Q: The target is putative regulatory protein B0H94_103155 from Salsuginibacillus, possibly one domain of it: MNEKPINLGFGNMMPPGRIVSIVNSDSAPTKRLIQEARDRKMLIDVTNGRKTRSIILADSDHVILSAIQPETVAQRLHTTDEEE

The starting antibody Fv, numbered sequentially along each chain, is: VH: EVQLQESGPSLVKPSQTLSLTCSVTGDSITSRGWSWIRKFPGNKLEYMGYIGPFGGTDYHPSLKSRISITRDTSKNQYYLQLNSVTTEDTATYYCASTSFDVWGAGTTVTVSS VL: DIVLTQSPATLSVTPGDSVSLSCRASQSVRDDLHWYQQKSHESPRLLIKYADERLSGIPSRFSGSGSGTDFTLSINSVETEDFGMYFCQQVDNLPYTFGGGTKLEIK

The two are predicted to dock like this:
Amino acid sequence: MNEKPINLGFGNMMPPGRIVSIVNSDSAPTKRLIQEARDRKMLIDVTNGRKTRSIILADSDHVILSAIQPETVAQRLHTTDEEE
Amino acid sequence: EVQLQESGPSLVKPSQTLSLTCSVTGDSITSRGWSWIRKFPGNKLEYMGYIGPFGGTDYHPSLKSRISITRDTSKNQYYLQLNSVTTEDTATYYCASTSFDVWGAGTTVTVSS
Amino acid sequence: DIVLTQSPATLSVTPGDSVSLSCRASQSVRDDLHWYQQKSHESPRLLIKYADERLSGIPSRFSGSGSGTDFTLSINSVETEDFGMYFCQQVDNLPYTFGGGTKLEIK
């Protein structure tokens, strides 16, 4: 089965099987989550300077900041599974 | 603390290639995106482009035919290359994080015969 | 390209005065607008991000407001160290663009 990478914004591509969860930037104490990941050097910012909309947790324990709405990221996961 | 420092020539002849280096300390260049901005005489600022944490690039459309932004992750440096320069490329060049909260001090480049 | 128009071009004030600087966008940039201070021979310093979020270490006399196309940077009781250039920048659509600046100078 071919799993095409999904765009997390601005051409930053990630294999969908590596995503553990997608968190809305408004729905949790996100500043603490982000700061803890930064302190551990496990933060990756792919927002290109735009406002963070999604916080993506990877199976490597990286925290990825994306400017893409969480619903859009979730939709891209579903579409990727059907494109084979 | 993240710090950025530009380096390169201060004088470039027309039709040549302008090459600048940004050295980054205090963070890995793979953790976020990094940009180049220039300020022309007369206080006009122009965003030139960026390189992302995964190595992808995006360029200002007016520069797309002659700009290249690259990086060397082992040196923690990223680079600006601007081909076929003219006197209109005379400016102060800054490197900055893509969140724009950290800037280098800037380097002034004059394009002159 | 989204054009940002800053007004006035120059503000001449006495320390202690309160001022408002305007930035108007040619189309909506939502709240994706930043404000910078730049003094002579220095790099730009980010003051306010996303229209109204003051960065850590920026004095509380600086504040930002607005959304869409009309944005304001306010400085309550200008101090002598506040004189210099102020720029707005939109980060809504690539290419990101800057305004032409407002010079804040001593009267």
């Amino acid at each position: 089965m071919n799993e095409k990478p999904i765009n997390l914004g601005f051409g930053n591509m990630m294999p969908p099987g590596r995503i553990v969860s997608i968190v809305n930037s408004d729905s949790a104490p996100t500043k603490r989550l982000i700061q803890e990941a930064r302190d551990r050097k496990m933060l990756i910012d792919v927002t290109n300077g735009r406002k963070t909309r999604s916080i993506i947790l990877a199976d490597s324990d990286h925290v990825i900041l994306s400017a893409i709405q969480p619903e859009t990221v979730a939709q891209r996961l579903h579409t990727t599974d059907e494109e084979e | 603390e993240v710090q950025l420092q530009e380096s390169g020539p201060s004088l470039v002849k027309p039709s040549q290639t302008l090459s600048l280096t940004c050295s980054v300390t205090g963070d890995s260049i793979t953790s976020r995106g990094w940009s180049w901005i220039r300020k022309f005489p007369g206080n006009k600022l122009e965003y030139m482009g960026y390189i992302g944490p995964f190595g992808g690039t995006d360029y200002h459309p007016s520069l797309k035919s002659r700009i290249s932004i690259t990086r060397d992750t082992s040196k923690n440096q990223y680079y600006l290359q601007l081909n076929s320069v003219t006197t209109e490329d005379t400016a102060t060049y800054y490197c900055a994080s893509t969140s724009f909260d950290v800037w280098g001090a800037g380097t002034t480049v004059t394009v002159s015969s | 390209d989204i054009v940002l128009t800053q007004s006035p071009a120059t503000l001449s004030v006495t320390p202690g005065d309160s001022v408002s600087l305007s930035c108007r966008a040619s189309q909506s940039v939502r709240d994706d607008l930043h404000w910078y201070q730049q003094k002579s021979h220095e790099s730009p310093r980010l003051l306010i991000k996303y229209a109204d979020e003051r960065l850590s270490g920026i004095p509380s006399r600086f504040s930002g407001s607005g959304s869409g196309t009309d944005f304001t940077l306010s400085i309550n009781s200008v101090e002598t160290e506040d004189f210099g250039m102020y720029f707005c920048q939109q980060v809504d659509n690539l290419p990101y663009t800057f305004g032409g600046g407002t010079k804040l100078e001593i009267k």

All structures and binding effects here are computational predictions, with no experimental measurements behind them.

Q: The first round mutates heavy threonine 98 to valine and light glutamate 53 to aspartate. The threonine rests on target Asn48, and the glutamate grazes target Lys51. True or false: predicted binding weakens.

A: True. Heavy Val98 meets target Asn48 and Gly49, but light Asp53 has no steady contact, light Leu94 leaves target Phe10, and light Tyr96 loses a hydrogen bond to target Asn48. A branched, nonpolar side chain may suit this polar loop poorly.

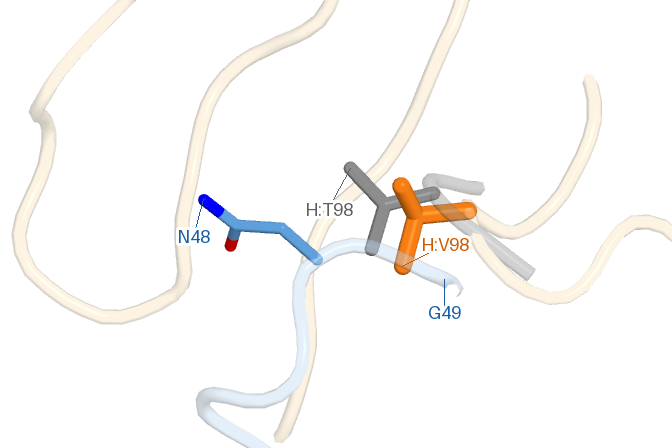
Heavy threonine 98 to valine near target Asn48 and Gly49, with the old side chain gray, the new orange and the target blue. The close-ups each come from a single predicted structure, whose polar contacts are dashed; some don't hold up in repeat predictions, and the text doesn't count them.

Q: Light glutamate 53 to aspartate now accompanies heavy tyrosine 50 to asparagine, replacing a ring against target Asn48. Is modelled binding tightened or loosened?

A: Seemingly neither, so the starting design remains the reference. Heavy Asn50 hydrogen-bonds to target Asn48, perhaps offsetting the lost packing.

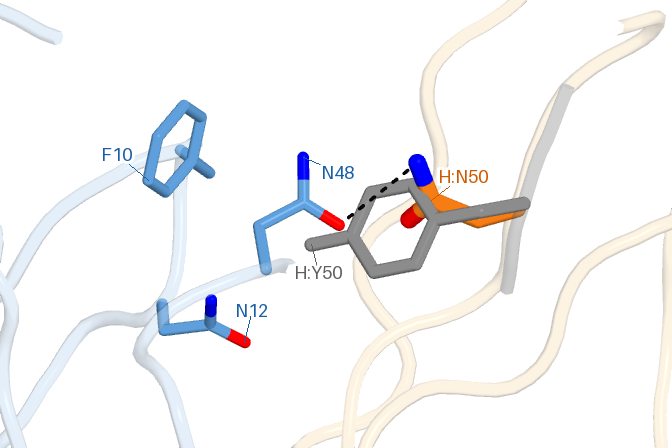
Heavy tyrosine 50 to asparagine, with target Phe10, Asn12 and Asn48.

Q: Take heavy threonine 98 to serine, against target Asn48, with light arginine 30 to threonine, near target Arg50 and Arg53. Do they improve or spoil predicted binding?

A: They improve it, and both enter the reference. Heavy Ser98 keeps its contact and adds a backbone hydrogen bond with target Gly49, although light Tyr96 loses a bond to target Asn48. Light Thr30 makes no steady contact, but removing a positive charge beside two arginines probably eases repulsion. Either mutation could be responsible.

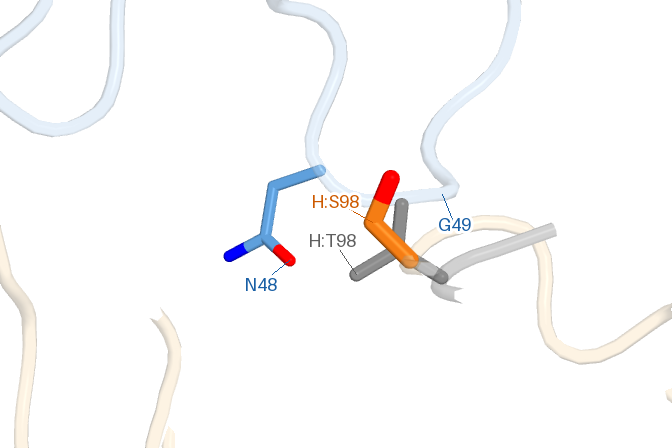
Heavy threonine 98 to serine beside target Asn48 and Gly49.

Q: Heavy Gly52 skims target Asn12, while light Tyr50 lies against target Arg50 and Lys51 and hydrogen-bonds to the backbone from Gly49 to Lys51. Do heavy glycine 52 to leucine and light tyrosine 50 to asparagine improve predicted binding?

A: No, they make it far worse. Heavy Leu52 reaches target Phe10 and Asn12, but light Asn50 only brushes target Lys51, and light Asp92 loses its backbone hydrogen bond to target Arg50. Asparagine is probably too short to replace the tyrosine, and leucine may crowd its loop.

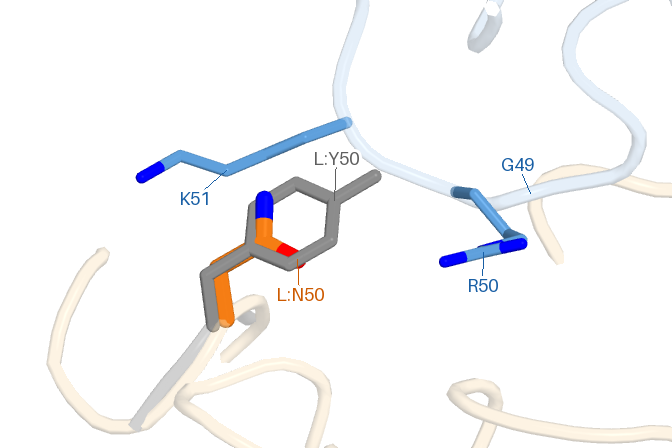
Light tyrosine 50 to asparagine, with target Gly49, Arg50 and Lys51.

Q: Heavy Thr30 grazes target Ile44, and heavy Ser31 shares a backbone hydrogen bond with target Asp45. True or false: heavy threonine 30 to serine with serine 31 to tryptophan weakens predicted binding.

A: False, it strengthens, and the reference takes both. Heavy Ser30 has no steady contact, while Trp31 keeps the backbone bond and covers target Arg38, Leu43 and Asp45. Heavy Asp27 gains a salt bridge with target Arg38, heavy Pro53 meets target Asp45, and heavy Phe54 gains a backbone hydrogen bond to target Asn12. The broad indole ring plausibly helps, though it is not tested alone.

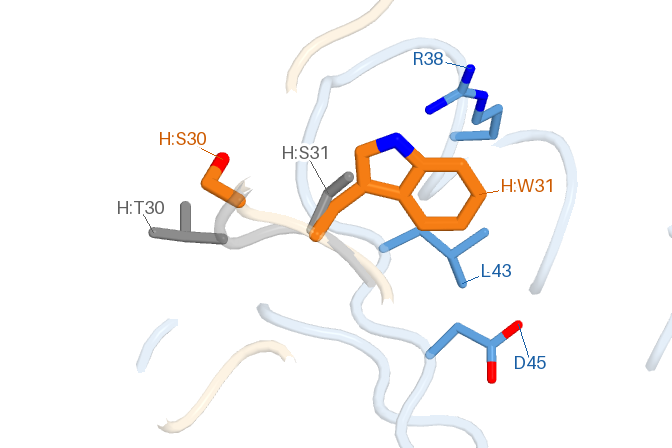
Heavy serine 31 to tryptophan and threonine 30 to serine, with target Arg38, Leu43 and Asp45.

Q: Heavy Tyr50 now touches target Phe10 and Asn48 and hydrogen-bonds to Asn12; light Asp32 skims target Lys51 and Arg53. With heavy tyrosine 50 to histidine and light aspartate 32 to glutamate, does modelled binding tighten or loosen?

A: Apparently neither. Heavy His50 bonds to target Asn48 instead, and the longer light Glu32 forms a salt bridge with target Arg53. Heavy Pro53 and Phe54 lose their recent gains, so the effects may cancel.

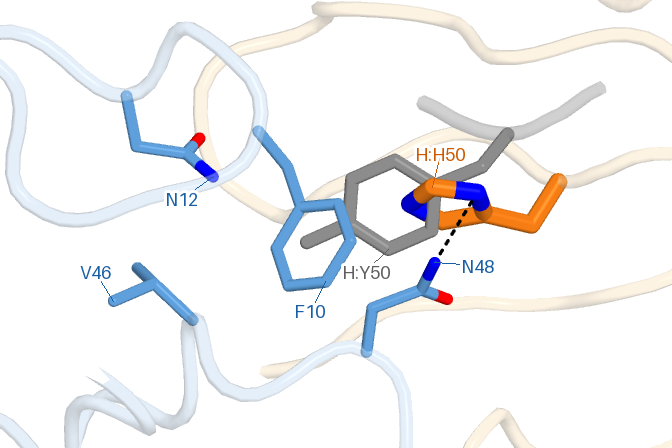
Heavy tyrosine 50 to histidine among target Phe10, Asn12, Val46 and Asn48.

Q: Consider heavy glycine 52 to aspartate and heavy aspartate 58 to threonine, where the old residues graze target Asn12 and Asn48 respectively. Do they help or harm predicted binding?

A: They harm it greatly. Heavy Asp52 still only grazes target Asn12, and heavy Thr58 has no steady contact. Heavy Tyr50 and Phe54 lose their hydrogen bonds to that asparagine, despite new salt bridges from light Asp32. A side chain at heavy 52 may disturb the loop's fit.

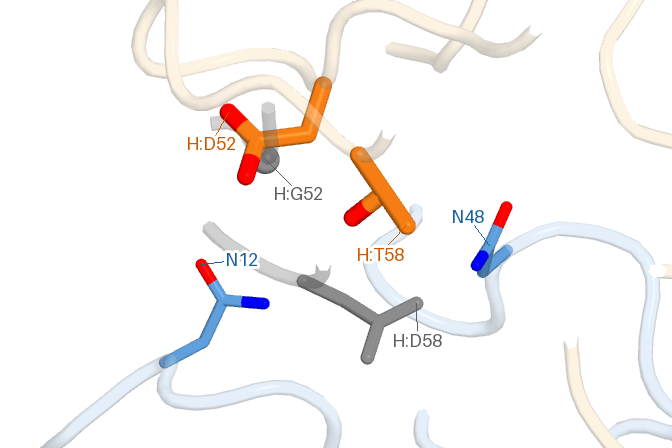
Heavy glycine 52 to aspartate and aspartate 58 to threonine, with target Asn12 and Asn48.

Q: Heavy Thr57 brushes target Phe10, as light Asp32 does target Lys51 and Arg53. Do heavy threonine 57 to glycine and light aspartate 32 to proline improve predicted binding?

A: No, they are roughly neutral. Both new residues stay peripheral, and light Asp31 switches its salt bridge from target Lys51 to Arg53. Neither original side chain seems essential.

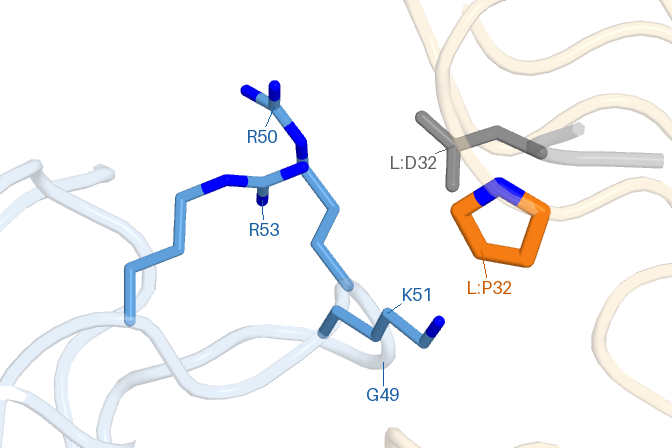
Light aspartate 32 to proline near target Gly49, Arg50, Lys51 and Arg53.

Q: Heavy glycine 52 to asparagine, beside target Asn12, comes with light aspartate 92 to tyrosine, at the backbone bond to target Arg50. True or false: predicted binding weakens.

A: True. Heavy Asn52 hydrogen-bonds to target Asn12, but heavy Tyr50 and Phe54 stop doing so, and light Tyr92 only skims target Arg50. Leucine, aspartate and asparagine at heavy 52 all accompany losses, suggesting a need for glycine's size or flexibility, though each has a partner mutation.

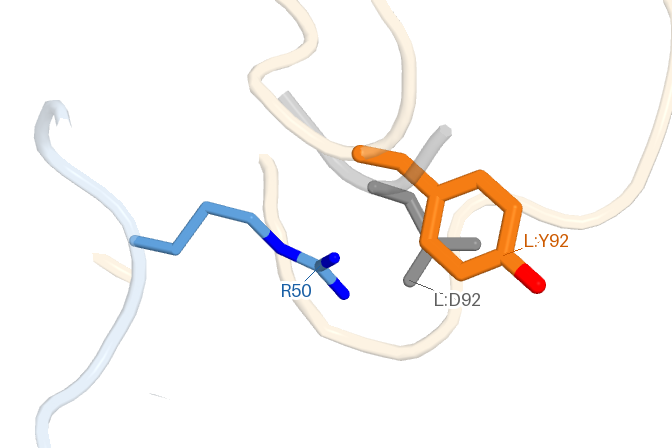
Light aspartate 92 to tyrosine beside target Arg50.

Q: Heavy Arg32 makes marginal contact with target Asp45. With heavy arginine 32 to lysine alone, is modelled binding tighter or looser?

A: Neither, by the look of it. Lysine makes the same faint contact, and presumably substitutes well because it is also long and positive.

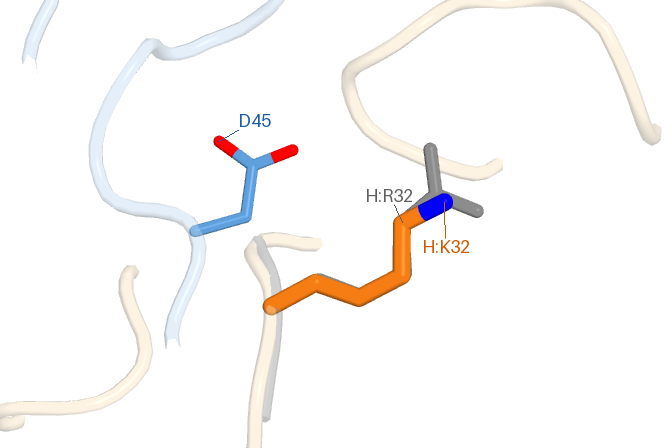
Heavy arginine 32 to lysine near target Asp45.

Q: What about heavy arginine 32 to glycine, by target Asp45, with light tyrosine 50 to glutamate? That tyrosine rests on target Lys51 and bonds to the Gly49 and Lys51 backbone. Does predicted binding gain or suffer?

A: It suffers. Light Glu50 keeps the packing but neither hydrogen bond, so opposite charge seems a poor substitute. Heavy Gly32 still grazes target Asp45, but heavy Trp31 leaves target Arg38 and Leu43, and the heavy Asp27 salt bridge breaks. The arginine may support its own loop.

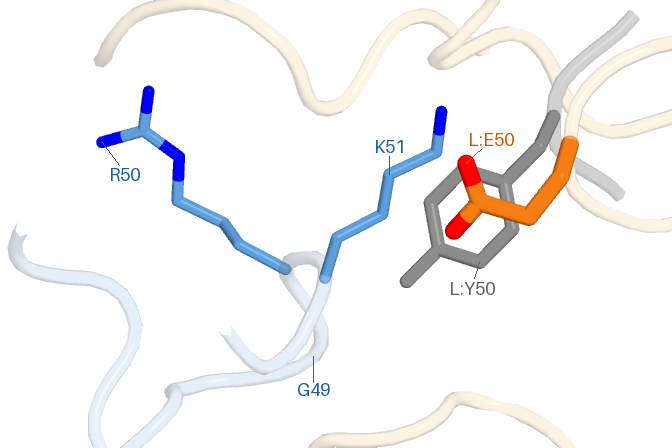
Light tyrosine 50 to glutamate, with target Gly49, Arg50 and Lys51.

Q: Heavy Ser98 sits against target Asn48. Does reverting heavy serine 98 to threonine improve predicted binding?

A: No, it worsens it. Threonine touches the same residue, but heavy Pro53 leaves target Asp45, heavy Phe54 loses its bond to target Asn12, and light Tyr96 leaves target Arg50. This isolates a preference for serine. As with valine, branching may shift how the binder sits.

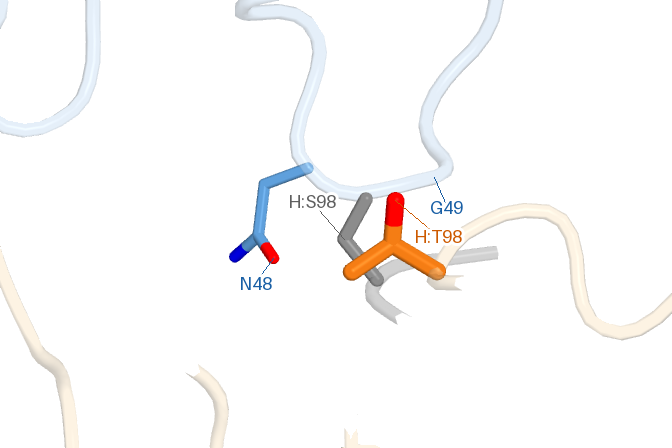
Heavy serine 98 to threonine beside target Asn48 and Gly49.

Q: Light Asp92 has its backbone hydrogen bond to target Arg50. True or false: light aspartate 92 to histidine weakens predicted binding.

A: False; it barely shifts. Histidine preserves that bond, although heavy Phe54 loses its own to target Asn12. The negative charge appears dispensable.

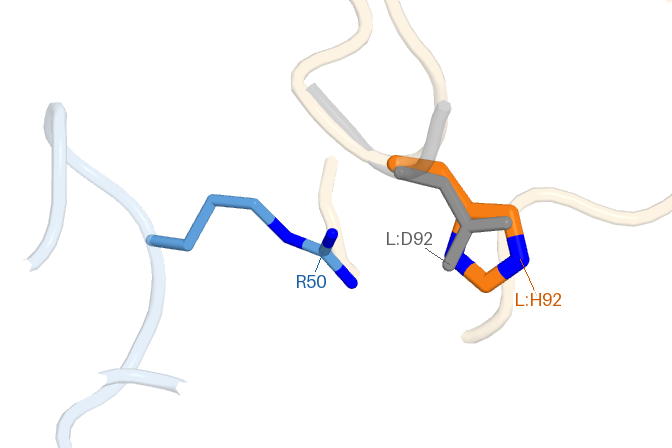
Light aspartate 92 to histidine beside target Arg50.

Q: Heavy Phe54 nestles against target Asn12, Ile44 and Val46, with a backbone bond to Asn12; heavy Arg32 skims target Asp45. Do heavy phenylalanine 54 to tryptophan and arginine 32 to histidine tighten or loosen modelled binding?

A: They loosen it sharply. Heavy Trp54 additionally reaches target Leu8, Met13, Met14 and Ile64, but loses the hydrogen bond. Heavy His32 stays marginal, and heavy Asp27 and Trp31 lose target Arg38, with Trp31 also leaving target Leu43. Those losses echo glycine at heavy 32, so the larger ring may not be solely responsible.

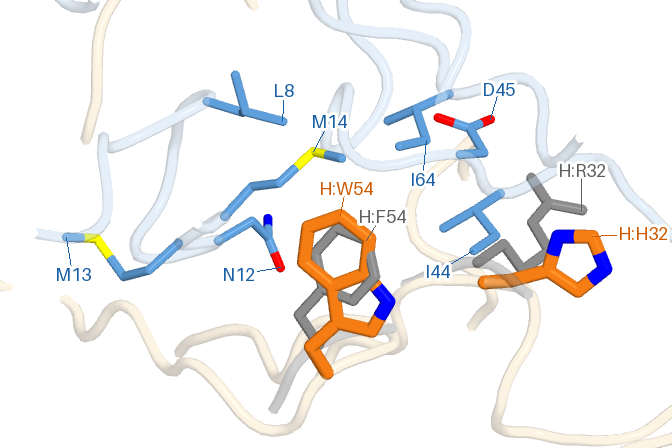
Heavy phenylalanine 54 to tryptophan and arginine 32 to histidine, with target residues including Asn12, Ile44, Asp45 and Ile64.

Q: Light Leu94 leans on target Phe10. Does light leucine 94 to serine improve or spoil predicted binding?

A: It improves it and joins the reference. Serine hardly reaches target Phe10, but heavy Asp58 now packs there, heavy Thr57 pairs with its backbone, and the heavy Gly56 backbone bonds to target Asn12. The smaller side chain probably lets this target loop settle against the heavy chain.

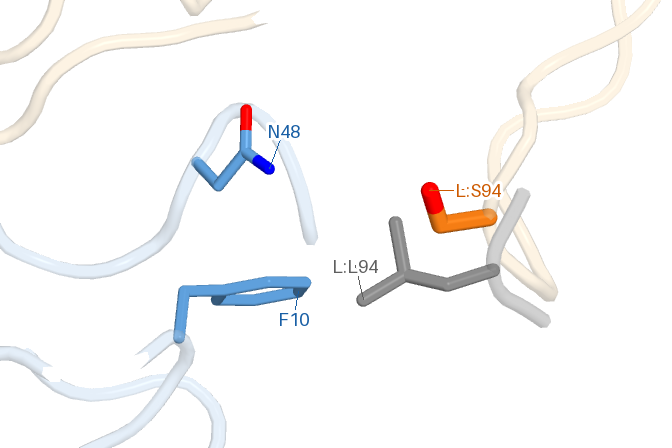
Light leucine 94 to serine, with target Phe10 and Asn48.

Q: Which design is best overall?

A: The one carrying heavy Ser30, Trp31 and Ser98 with light Thr30 and Ser94. Its predicted binding is far better than the starting design's, with a confidently modelled interface: VH: EVQLQESGPSLVKPSQTLSLTCSVTGDSISWRGWSWIRKFPGNKLEYMGYIGPFGGTDYHPSLKSRISITRDTSKNQYYLQLNSVTTEDTATYYCASSSFDVWGAGTTVTVSS VL: DIVLTQSPATLSVTPGDSVSLSCRASQSVTDDLHWYQQKSHESPRLLIKYADERLSGIPSRFSGSGSGTDFTLSINSVETEDFGMYFCQQVDNSPYTFGGGTKLEIK

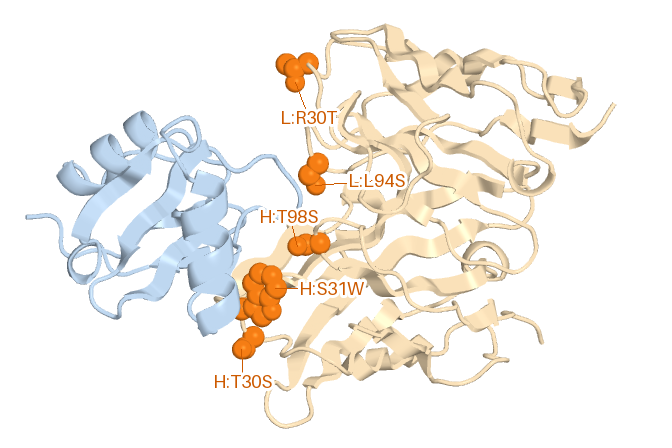
The final complex, with the target pale blue, the binder pale orange and changed side chains as orange spheres.

Q: What does this target want from a binder?

A: The predictions favor a broad aromatic at heavy 31 over target Arg38, Leu43 and Asp45, with heavy Asp27 pairing with that arginine. Heavy Pro53 and Phe54 cover the hydrophobic patch around target Ile44 and Val46, while the heavy 54, 56 and 57 backbones hydrogen-bond to target Phe10 and Asn12. Heavy Tyr50, small heavy Ser98 and light Tyr96 surround target Asn48. The basic stretch beyond suits light Tyr50, an acidic light 31 and a backbone bond from light 92. Serine beats leucine at light 94.

The predictions disfavor branching at heavy 98. Less certainly, since these mutations come in pairs, they argue against replacing heavy Gly52 or light Tyr50, enlarging heavy Phe54, losing the long positive side chain at heavy 32, or keeping arginine at light 30 near the target's own arginines.